# Side-chain requirements of a nanobody against a KTSC domain

A protein surface that mixes charged and nonpolar side chains poses an awkward problem: a binder must cover the nonpolar groups without stripping water from charges for which it offers no partner. The site examined here, on a KTSC domain-containing protein from an Ignavibacteriota bacterium, was of this kind, with arginines and acidic residues lying among isoleucines and aromatic rings.

Target sequence: MPEFKIINVTSSSIKSYGYDKQLRILRVWFLNGHVYDYIDVPNRIFERLQESPSKGEYINRIIKEFIFRKIA

Starting nanobody (VHH): EVQLVESGGGTVQPGGSLRLSCEVSGTDGFVPNMGWDRQAPGKQRELVATIKSIEGTKYADSVKGRFAISRDKDKNTVYLEMNNLKPEDTAVYYCDVKHYDFSTDSISDSWGQGTQVTVSS

Here is the predicted structure of the unmutated complex.
Amino acid sequence: MPEFKIINVTSSSIKSYGYDKQLRILRVWFLNGHVYDYIDVPNRIFERLQESPSKGEYINRIIKEFIFRKIA
Amino acid sequence: EVQLVESGGGTVQPGGSLRLSCEVSGTDGFVPNMGWDRQAPGKQRELVATIKSIEGTKYADSVKGRFAISRDKDKNTVYLEMNNLKPEDTAVYYCDVKHYDFSTDSISDSWGQGTQVTVSS
């Protein structure tokens, strides 16, 4: 079961995200209540997301290129 | 510098099989999407198959049930198993990849030089 440290985001679409480095899963909680897991995301990509001036823009441009599963 | 090396092409009779492989090197270690295109003489380049990660596969209708794409994520190698080959499968097959470029923080496309597949009776 993944373990996430939740990071809250000020964004028009994203509530928060969390990353499990061991499983390489990035979970994104959207403001509309949907939750997605992005699979096989390298830590280096997560680090670039953390450094991004707009988390929502980075997720839309880069993270959505990963295979995903809708959790909720 | 990203490099793609295709291999496995050749000449076969109709109904025959070939396995293409493409080894990708020179990336920052992340390649979210890999695939194969083909271009027959006098035709436009067309998508054959793609794979996201190790499981998200898509195929052109003309090859469904005959071709299978797979990848070895640890080696950044993609394979195309081609079965029941037909003359209309004759083309140059190109490996293509989408890869993350850490210097630009963007997804870039790259492709190889191609490998010839000829299906002749």

The structures and effects on binding described here were computed estimates, presumably reasonable but never measured. Numbering ran sequentially along each chain, without an antibody scheme. Each step made substitutions in the baseline, the best design up to that point.

## 1. Y100W

Y100W enlarged an aromatic side chain in CDR3. The contacts of Y100 were unknown, because the starting design could not be placed reliably on the target. The predicted outcome for engagement was a loss. The variant was no easier to place, so no structural reason could be given, and the baseline stood.

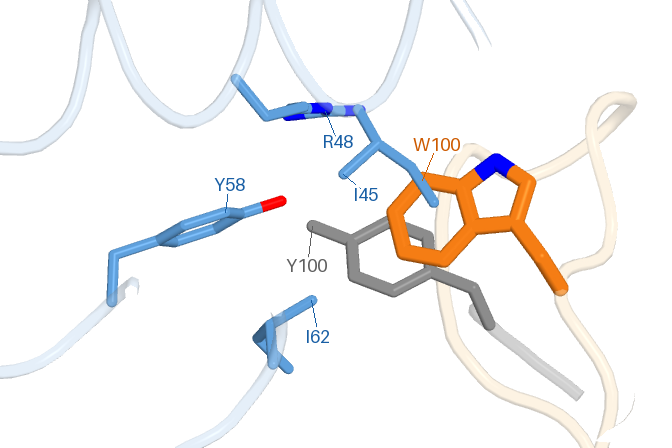
Y100W near target I45, R48, Y58 and I62, with the old side chain gray, the new one orange and target residues blue. These views use one predicted model apiece and draw its polar contacts as dashes; a bond that most other predictions lack is treated as absent in the text.

## 2. S53R+S106L

S53R+S106L replaced serines in CDR2 and CDR3, neither with established contacts. The pair was neutral with respect to predicted affinity. Adding a charge and a nonpolar group left the binding geometry unresolved, and neither was kept.

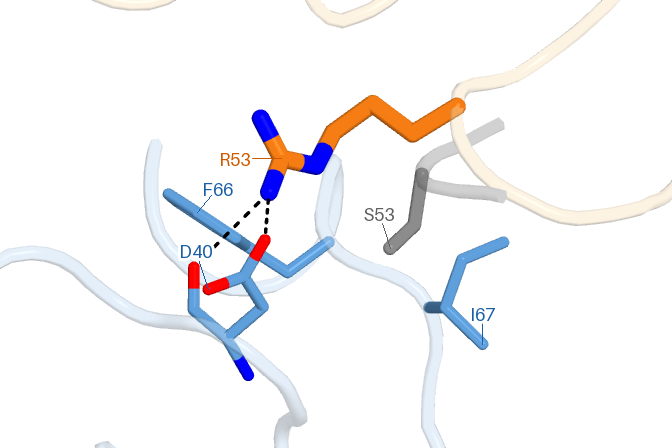
S53R with target D40, F66 and I67.

## 3. G56E+Y100K

G56E+Y100K put an acid in CDR2 and a base in CDR3, again at positions without known partners. Set against the baseline, the variant was inferior in modelled binding and was discarded. Its placement remained uncertain. Both replacements of Y100 had now accompanied a loss, although G56E could have contributed here.

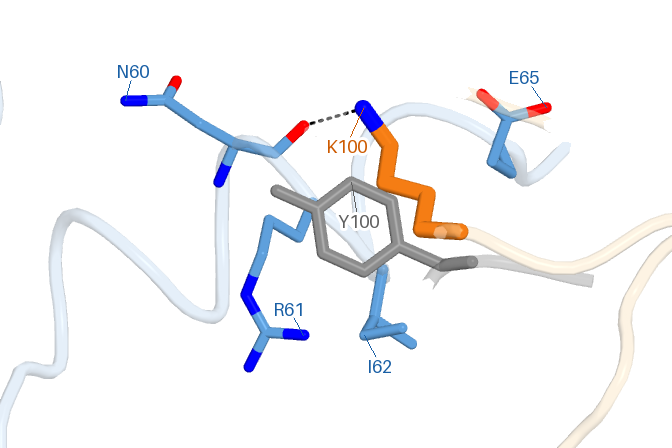
Y100K with target N60, R61, I62 and E65, the old binder overlaid on the new pose.

## 4. P32I+F102Y

P32I+F102Y exchanged a CDR1 proline for isoleucine and added a hydroxyl to a CDR3 ring; neither old residue had a defined contact. With both substitutions, engagement was expected to be enhanced, and the variant became the baseline.

A credible complex now emerged. Binder I32 rested against target F66, while binder Y102 lay against target R44 and formed a backbone hydrogen bond with R48. Isoleucine offers a nonpolar surface to a phenyl ring, and tyrosine suits the partly polar surroundings of an arginine. Either might have helped, but their contributions were not separated.

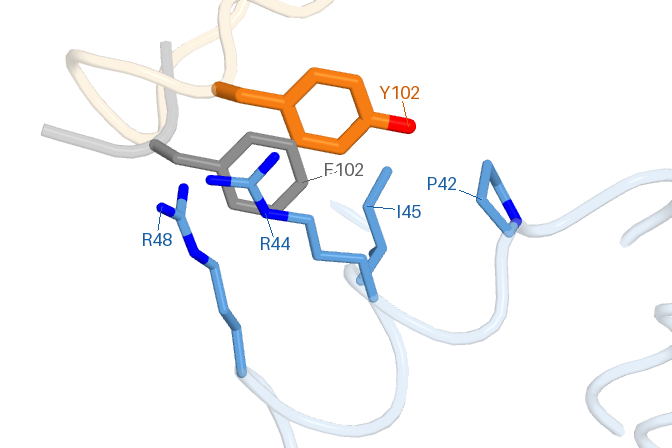
F102Y with target P42, R44, I45 and R48.

## 5. K52R+Y102K

K52R+Y102K altered CDR2 K52, which grazed target I67 and F68, and Y102, which engaged target R44 and R48. The computed outcome was a loss, and the baseline was retained.

R52 made firmer contact with I67, but K102 only brushed R48, and binder S53 lost its contact with target F68. Replacing a ring with a positive charge beside two arginines was a plausible cause, though K52R could not be excluded.

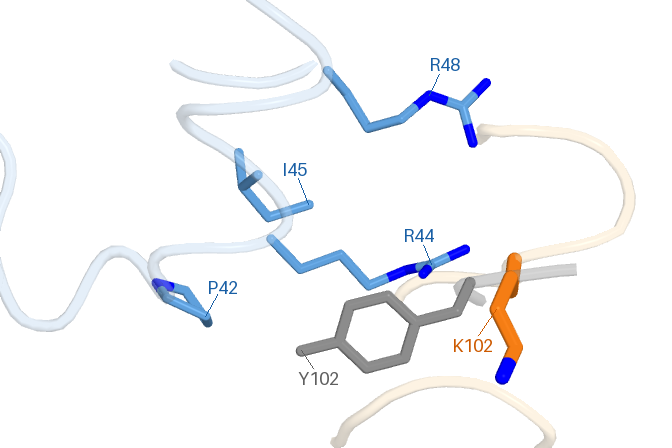
Y102K with target P42, R44, I45 and R48.

## 6. K52T

K52T shortened and neutralized the lysine that lightly touched target I67 and F68. The substitution enhanced predicted affinity and was carried forward.

T52 sat against I67. Binder S53 exchanged its contact with F68 for a hydrogen bond to target D40, binder I54 also reached D40, and binder Y100 gained a hydrogen bond to target Y58. Because arginine at position 52 had also contacted I67, the benefit perhaps came less from that contact than from a compact side chain letting the loops settle.

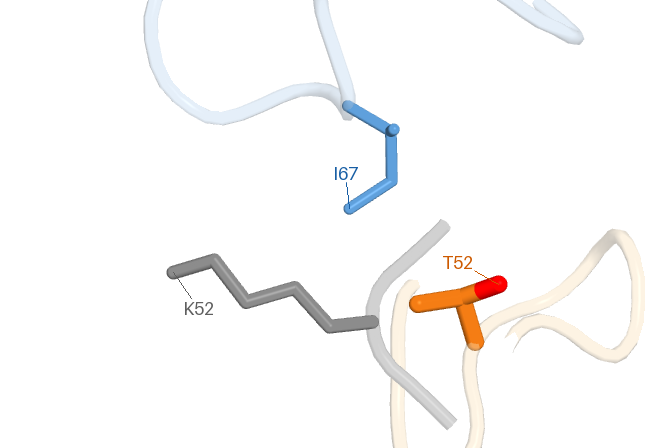
K52T with target I67, the old binder overlaid on the new pose.

## 7. F30K

F30K replaced the CDR1 ring that lay against target P42 and F66. In modelled binding the variant was indistinguishable from the baseline, which stayed in place.

K30 kept both contacts, presumably through its methylene chain, and added a salt bridge to target D40. However, binder T52 left I67, and S53 and I54 left D40, with I54 moving against target R69. The new ion pair appeared to be offset by the disturbance of CDR2.

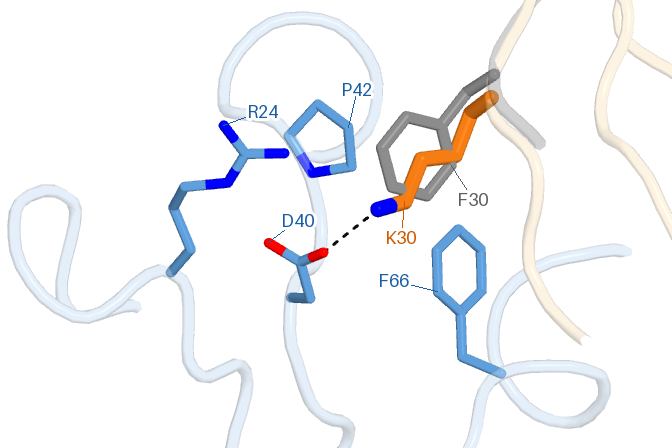
F30K with target R24, D40, P42 and F66.

## 8. S53H+Y102L

S53H+Y102L changed the serine hydrogen-bonded to target D40 and the tyrosine lying against target R44 and R48. Taking on this pair was expected to impair engagement, and it was dropped.

H53 contacted D40 and hydrogen-bonded to the backbone of target I39 and D40, while binder I54 gained contact with I67. L102 kept the R44 contact and the backbone hydrogen bond, but no longer packed against R48. An aromatic face may have suited the arginines better than leucine did, although the histidine could also have carried a cost.

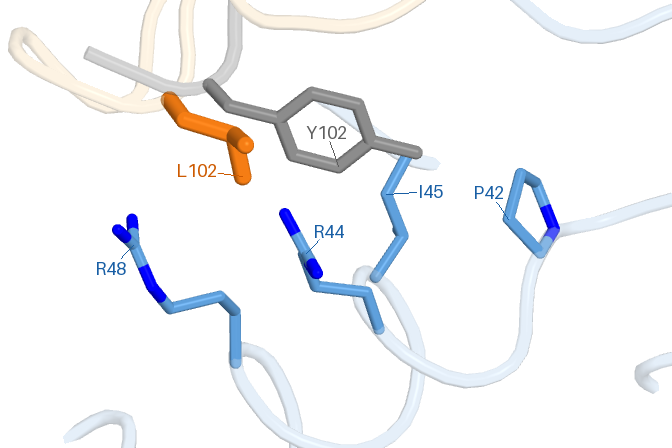
Y102L with target P42, R44, I45 and R48.

## 9. F30N+K98H+I107H

F30N+K98H+I107H affected three contacts: F30 with target P42 and F66, the salt bridge from CDR3 K98 to target E65, and CDR3 I107 with target I62 and E65. The predicted outcome was a large loss, and the variant was rejected.

The binder could no longer be positioned with confidence. Two nonpolar side chains had become polar, and a lysine had given way to a shorter, mostly uncharged histidine. Any of these might have undermined the interface.

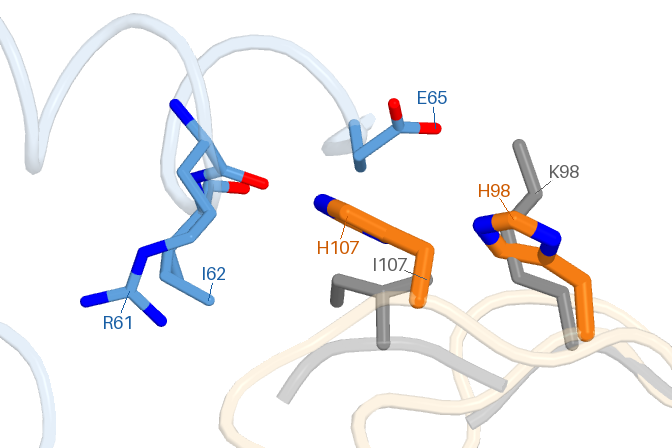
I107H and K98H with target R61, I62 and E65, the variant overlaid on the earlier design's pose.

## 10. G29F

G29F added a ring at a CDR1 glycine that had no persistent contact with the target. The substitution enhanced computed affinity and entered the baseline.

F29 likewise made no lasting contact, but binder D28 gained a salt bridge to target R44, and binder K98 a hydrogen bond to the backbone of target E65. The effect was probably indirect: replacing a flexible glycine may have biased CDR1 toward a shape that presented D28 to the arginine.

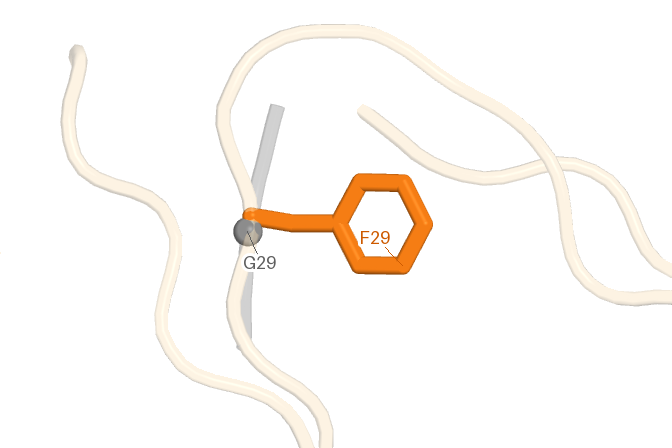
G29F, with no target residue close enough to be drawn.

## 11. Y100N

Y100N removed a ring that lay against target I45 and I62 and hydrogen-bonded to target R48 and Y58. Compared with the baseline, the variant was far inferior in predicted binding and was not kept.

N100 only skimmed the two isoleucines and made neither hydrogen bond. Tyrosine apparently supplied both nonpolar surface and a polar tip at the proper distance. Such a specific fit was consistent with the earlier losses involving tryptophan and lysine, although those variants had lacked a dependable structure.

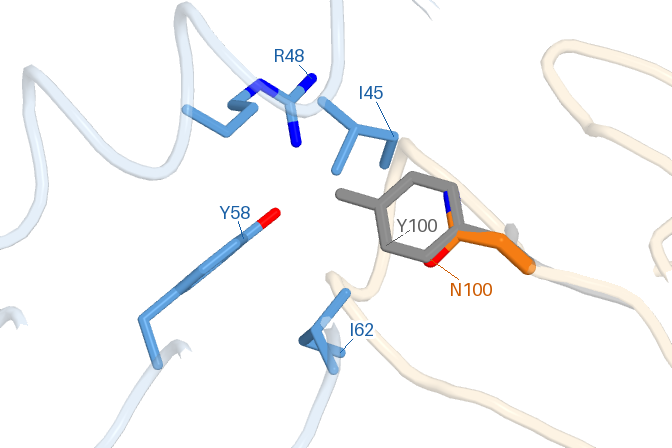
Y100N with target I45, R48, Y58 and I62.

## 12. G56R+H99Y+D109H

G56R+H99Y+D109H changed one CDR2 and two CDR3 residues, none in regular contact with the target. With all three, engagement was expected to be enhanced, and they were adopted together.

Y99 and H109 made no stable contacts, while R56 came near target R69, an ordinarily unfavorable pairing of like charges. The contacts therefore did not explain the gain, and no single substitution could be credited.

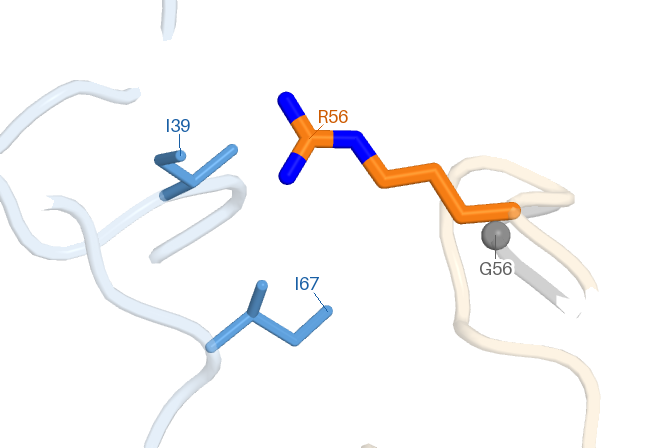
G56R with target I39 and I67.

## 13. D28E+F30P

D28E+F30P lengthened the acid paired with target R44 and replaced the ring resting on target P42 and F66. The modelled outcome was a large loss, leaving the baseline unchanged.

E28 did not keep the salt bridge, and P30 retained only P42. Binder I54 also lost target I39 and D40, and binder Y102 lost target I45. Proline may have distorted CDR1, or the longer acid may have misplaced its charge; either could have shifted the neighboring loops.

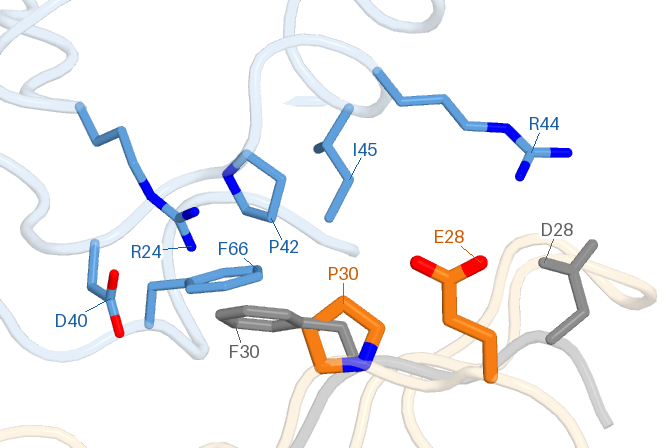
F30P and D28E with target R24, D40, P42, R44, I45 and F66.

## 14. S106R

S106R introduced a long cation at a CDR3 serine in marginal contact with target R61 and I62. The substitution was neutral with respect to predicted affinity and was not retained.

R106 merely grazed I62, and binder D105 ceased to pack against target Y58. Position 106 seemed peripheral enough to tolerate a large side chain, in keeping with the neutral leucine-containing variant of step 2.

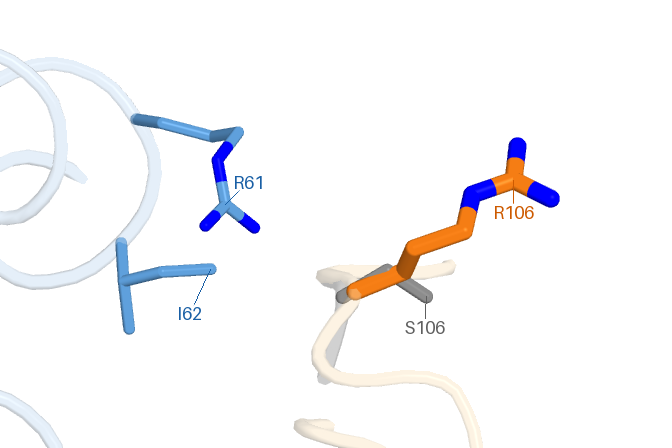
S106R with target R61 and I62.

## 15. F30I+S106T

F30I+S106T placed β-branched residues at F30, which contacted target P42 and F66, and at S106, which brushed target R61 and I62. The variant's computed binding was inferior to that of the baseline, and it was set aside.

I30 reached P42 but not F66, and T106 touched I62 only lightly. Given the tolerance at position 106, the shorter reach of isoleucine was the likelier cause, though it was not tested alone.

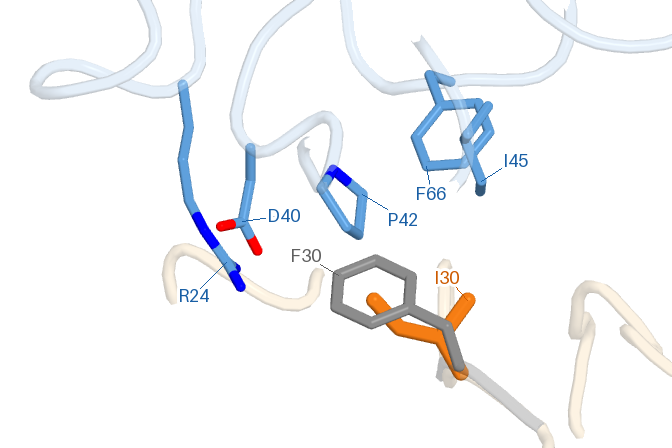
F30I with target R24, D40, P42, I45 and F66.

## 16. F30Y+S106R

F30Y+S106R added a hydroxyl to the ring on target P42 and F66 and again replaced the serine at the edge of R61 and I62. This combination was expected to impair engagement and was not adopted.

Y30 preserved both contacts and hydrogen-bonded to target R24 and D40, including the D40 backbone. R106 remained marginal, while binder D105 lost both its packing and its hydrogen bond with target Y58. Since S106R alone had been neutral, F30Y or its combination with the arginine was implicated. The new hydrogen bonds perhaps failed to repay the desolvation of the hydroxyl and the loss at Y58.

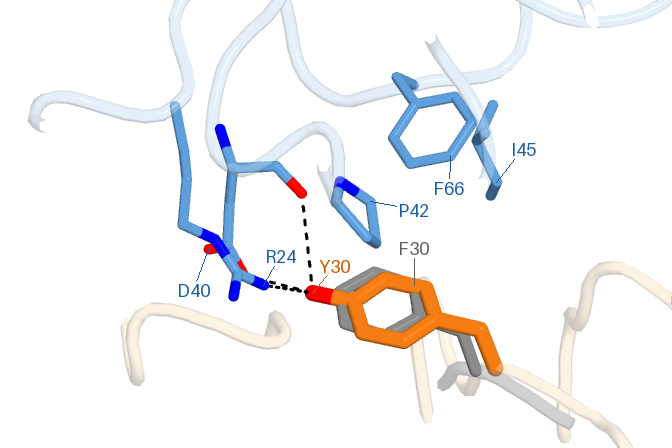
F30Y with target R24, D40, P42, I45 and F66.

## 17. E55G

E55G removed a CDR2 acid that had no sustained contact with the target. The predicted outcome was no change, and the baseline stood. G55 made no regular contact either, suggesting that this side chain contributed little.

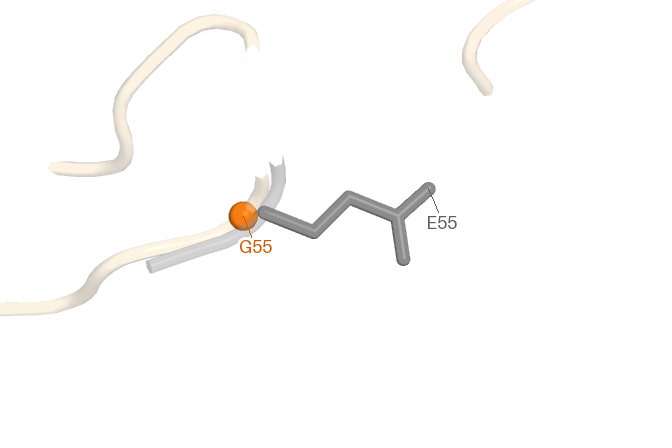
E55G, with no target residue near enough to be drawn.

## The resulting design and the requirements of the site

The best design was that of step 12, carrying G29F+P32I+K52T+G56R+H99Y+F102Y+D109H. Its predicted binding was far better than that of the starting nanobody, and its interface was modelled with confidence.

Final sequence: EVQLVESGGGTVQPGGSLRLSCEVSGTDFFVINMGWDRQAPGKQRELVATITSIERTKYADSVKGRFAISRDKDKNTVYLEMNNLKPEDTAVYYCDVKYYDYSTDSISHSWGQGTQVTVSS

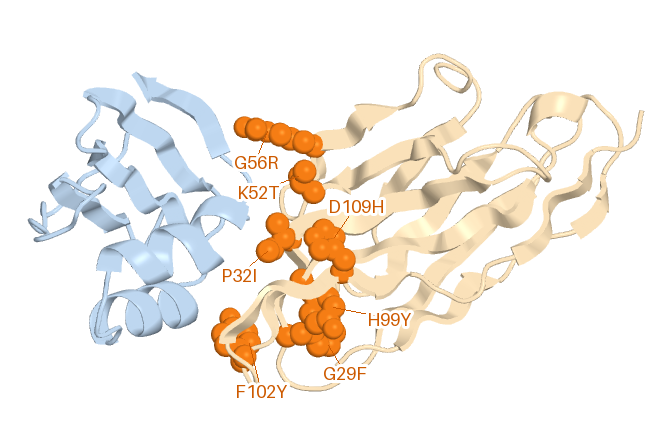
The final complex, with the target pale blue, the binder pale orange and the side chains that differ from the start as orange spheres.

The predictions favored tyrosines at two CDR3 positions. Binder Y100, the most clearly supported requirement, covered target I45 and I62 while hydrogen-bonding to R48 and Y58. Binder Y102 lay against target R44, I45 and R48. Nonpolar contacts came from binder F30 on target P42 and F66, I32 on F66, and I107 on I62 and E65. In CDR2, a compact T52 against target I67 was favored, with binder S53 hydrogen-bonding to target D40 and I54 resting on I39 and D40.

The favored design also paired complementary charges: binder D28 with target R44, K98 with E65, and D105 with R61, although none was tested in isolation. A phenylalanine at binder position 29 seemed to help indirectly, whereas positions 55 and 106 appeared permissive.

The predictions argued against replacing Y100 and, less directly, against lysine or leucine at position 102, against residues at position 30 that fell short of target F66, and against giving up K98 and I107 together with F30. They also gave no support to adding polar groups at position 30, where new bonds to the target came with lost contacts elsewhere.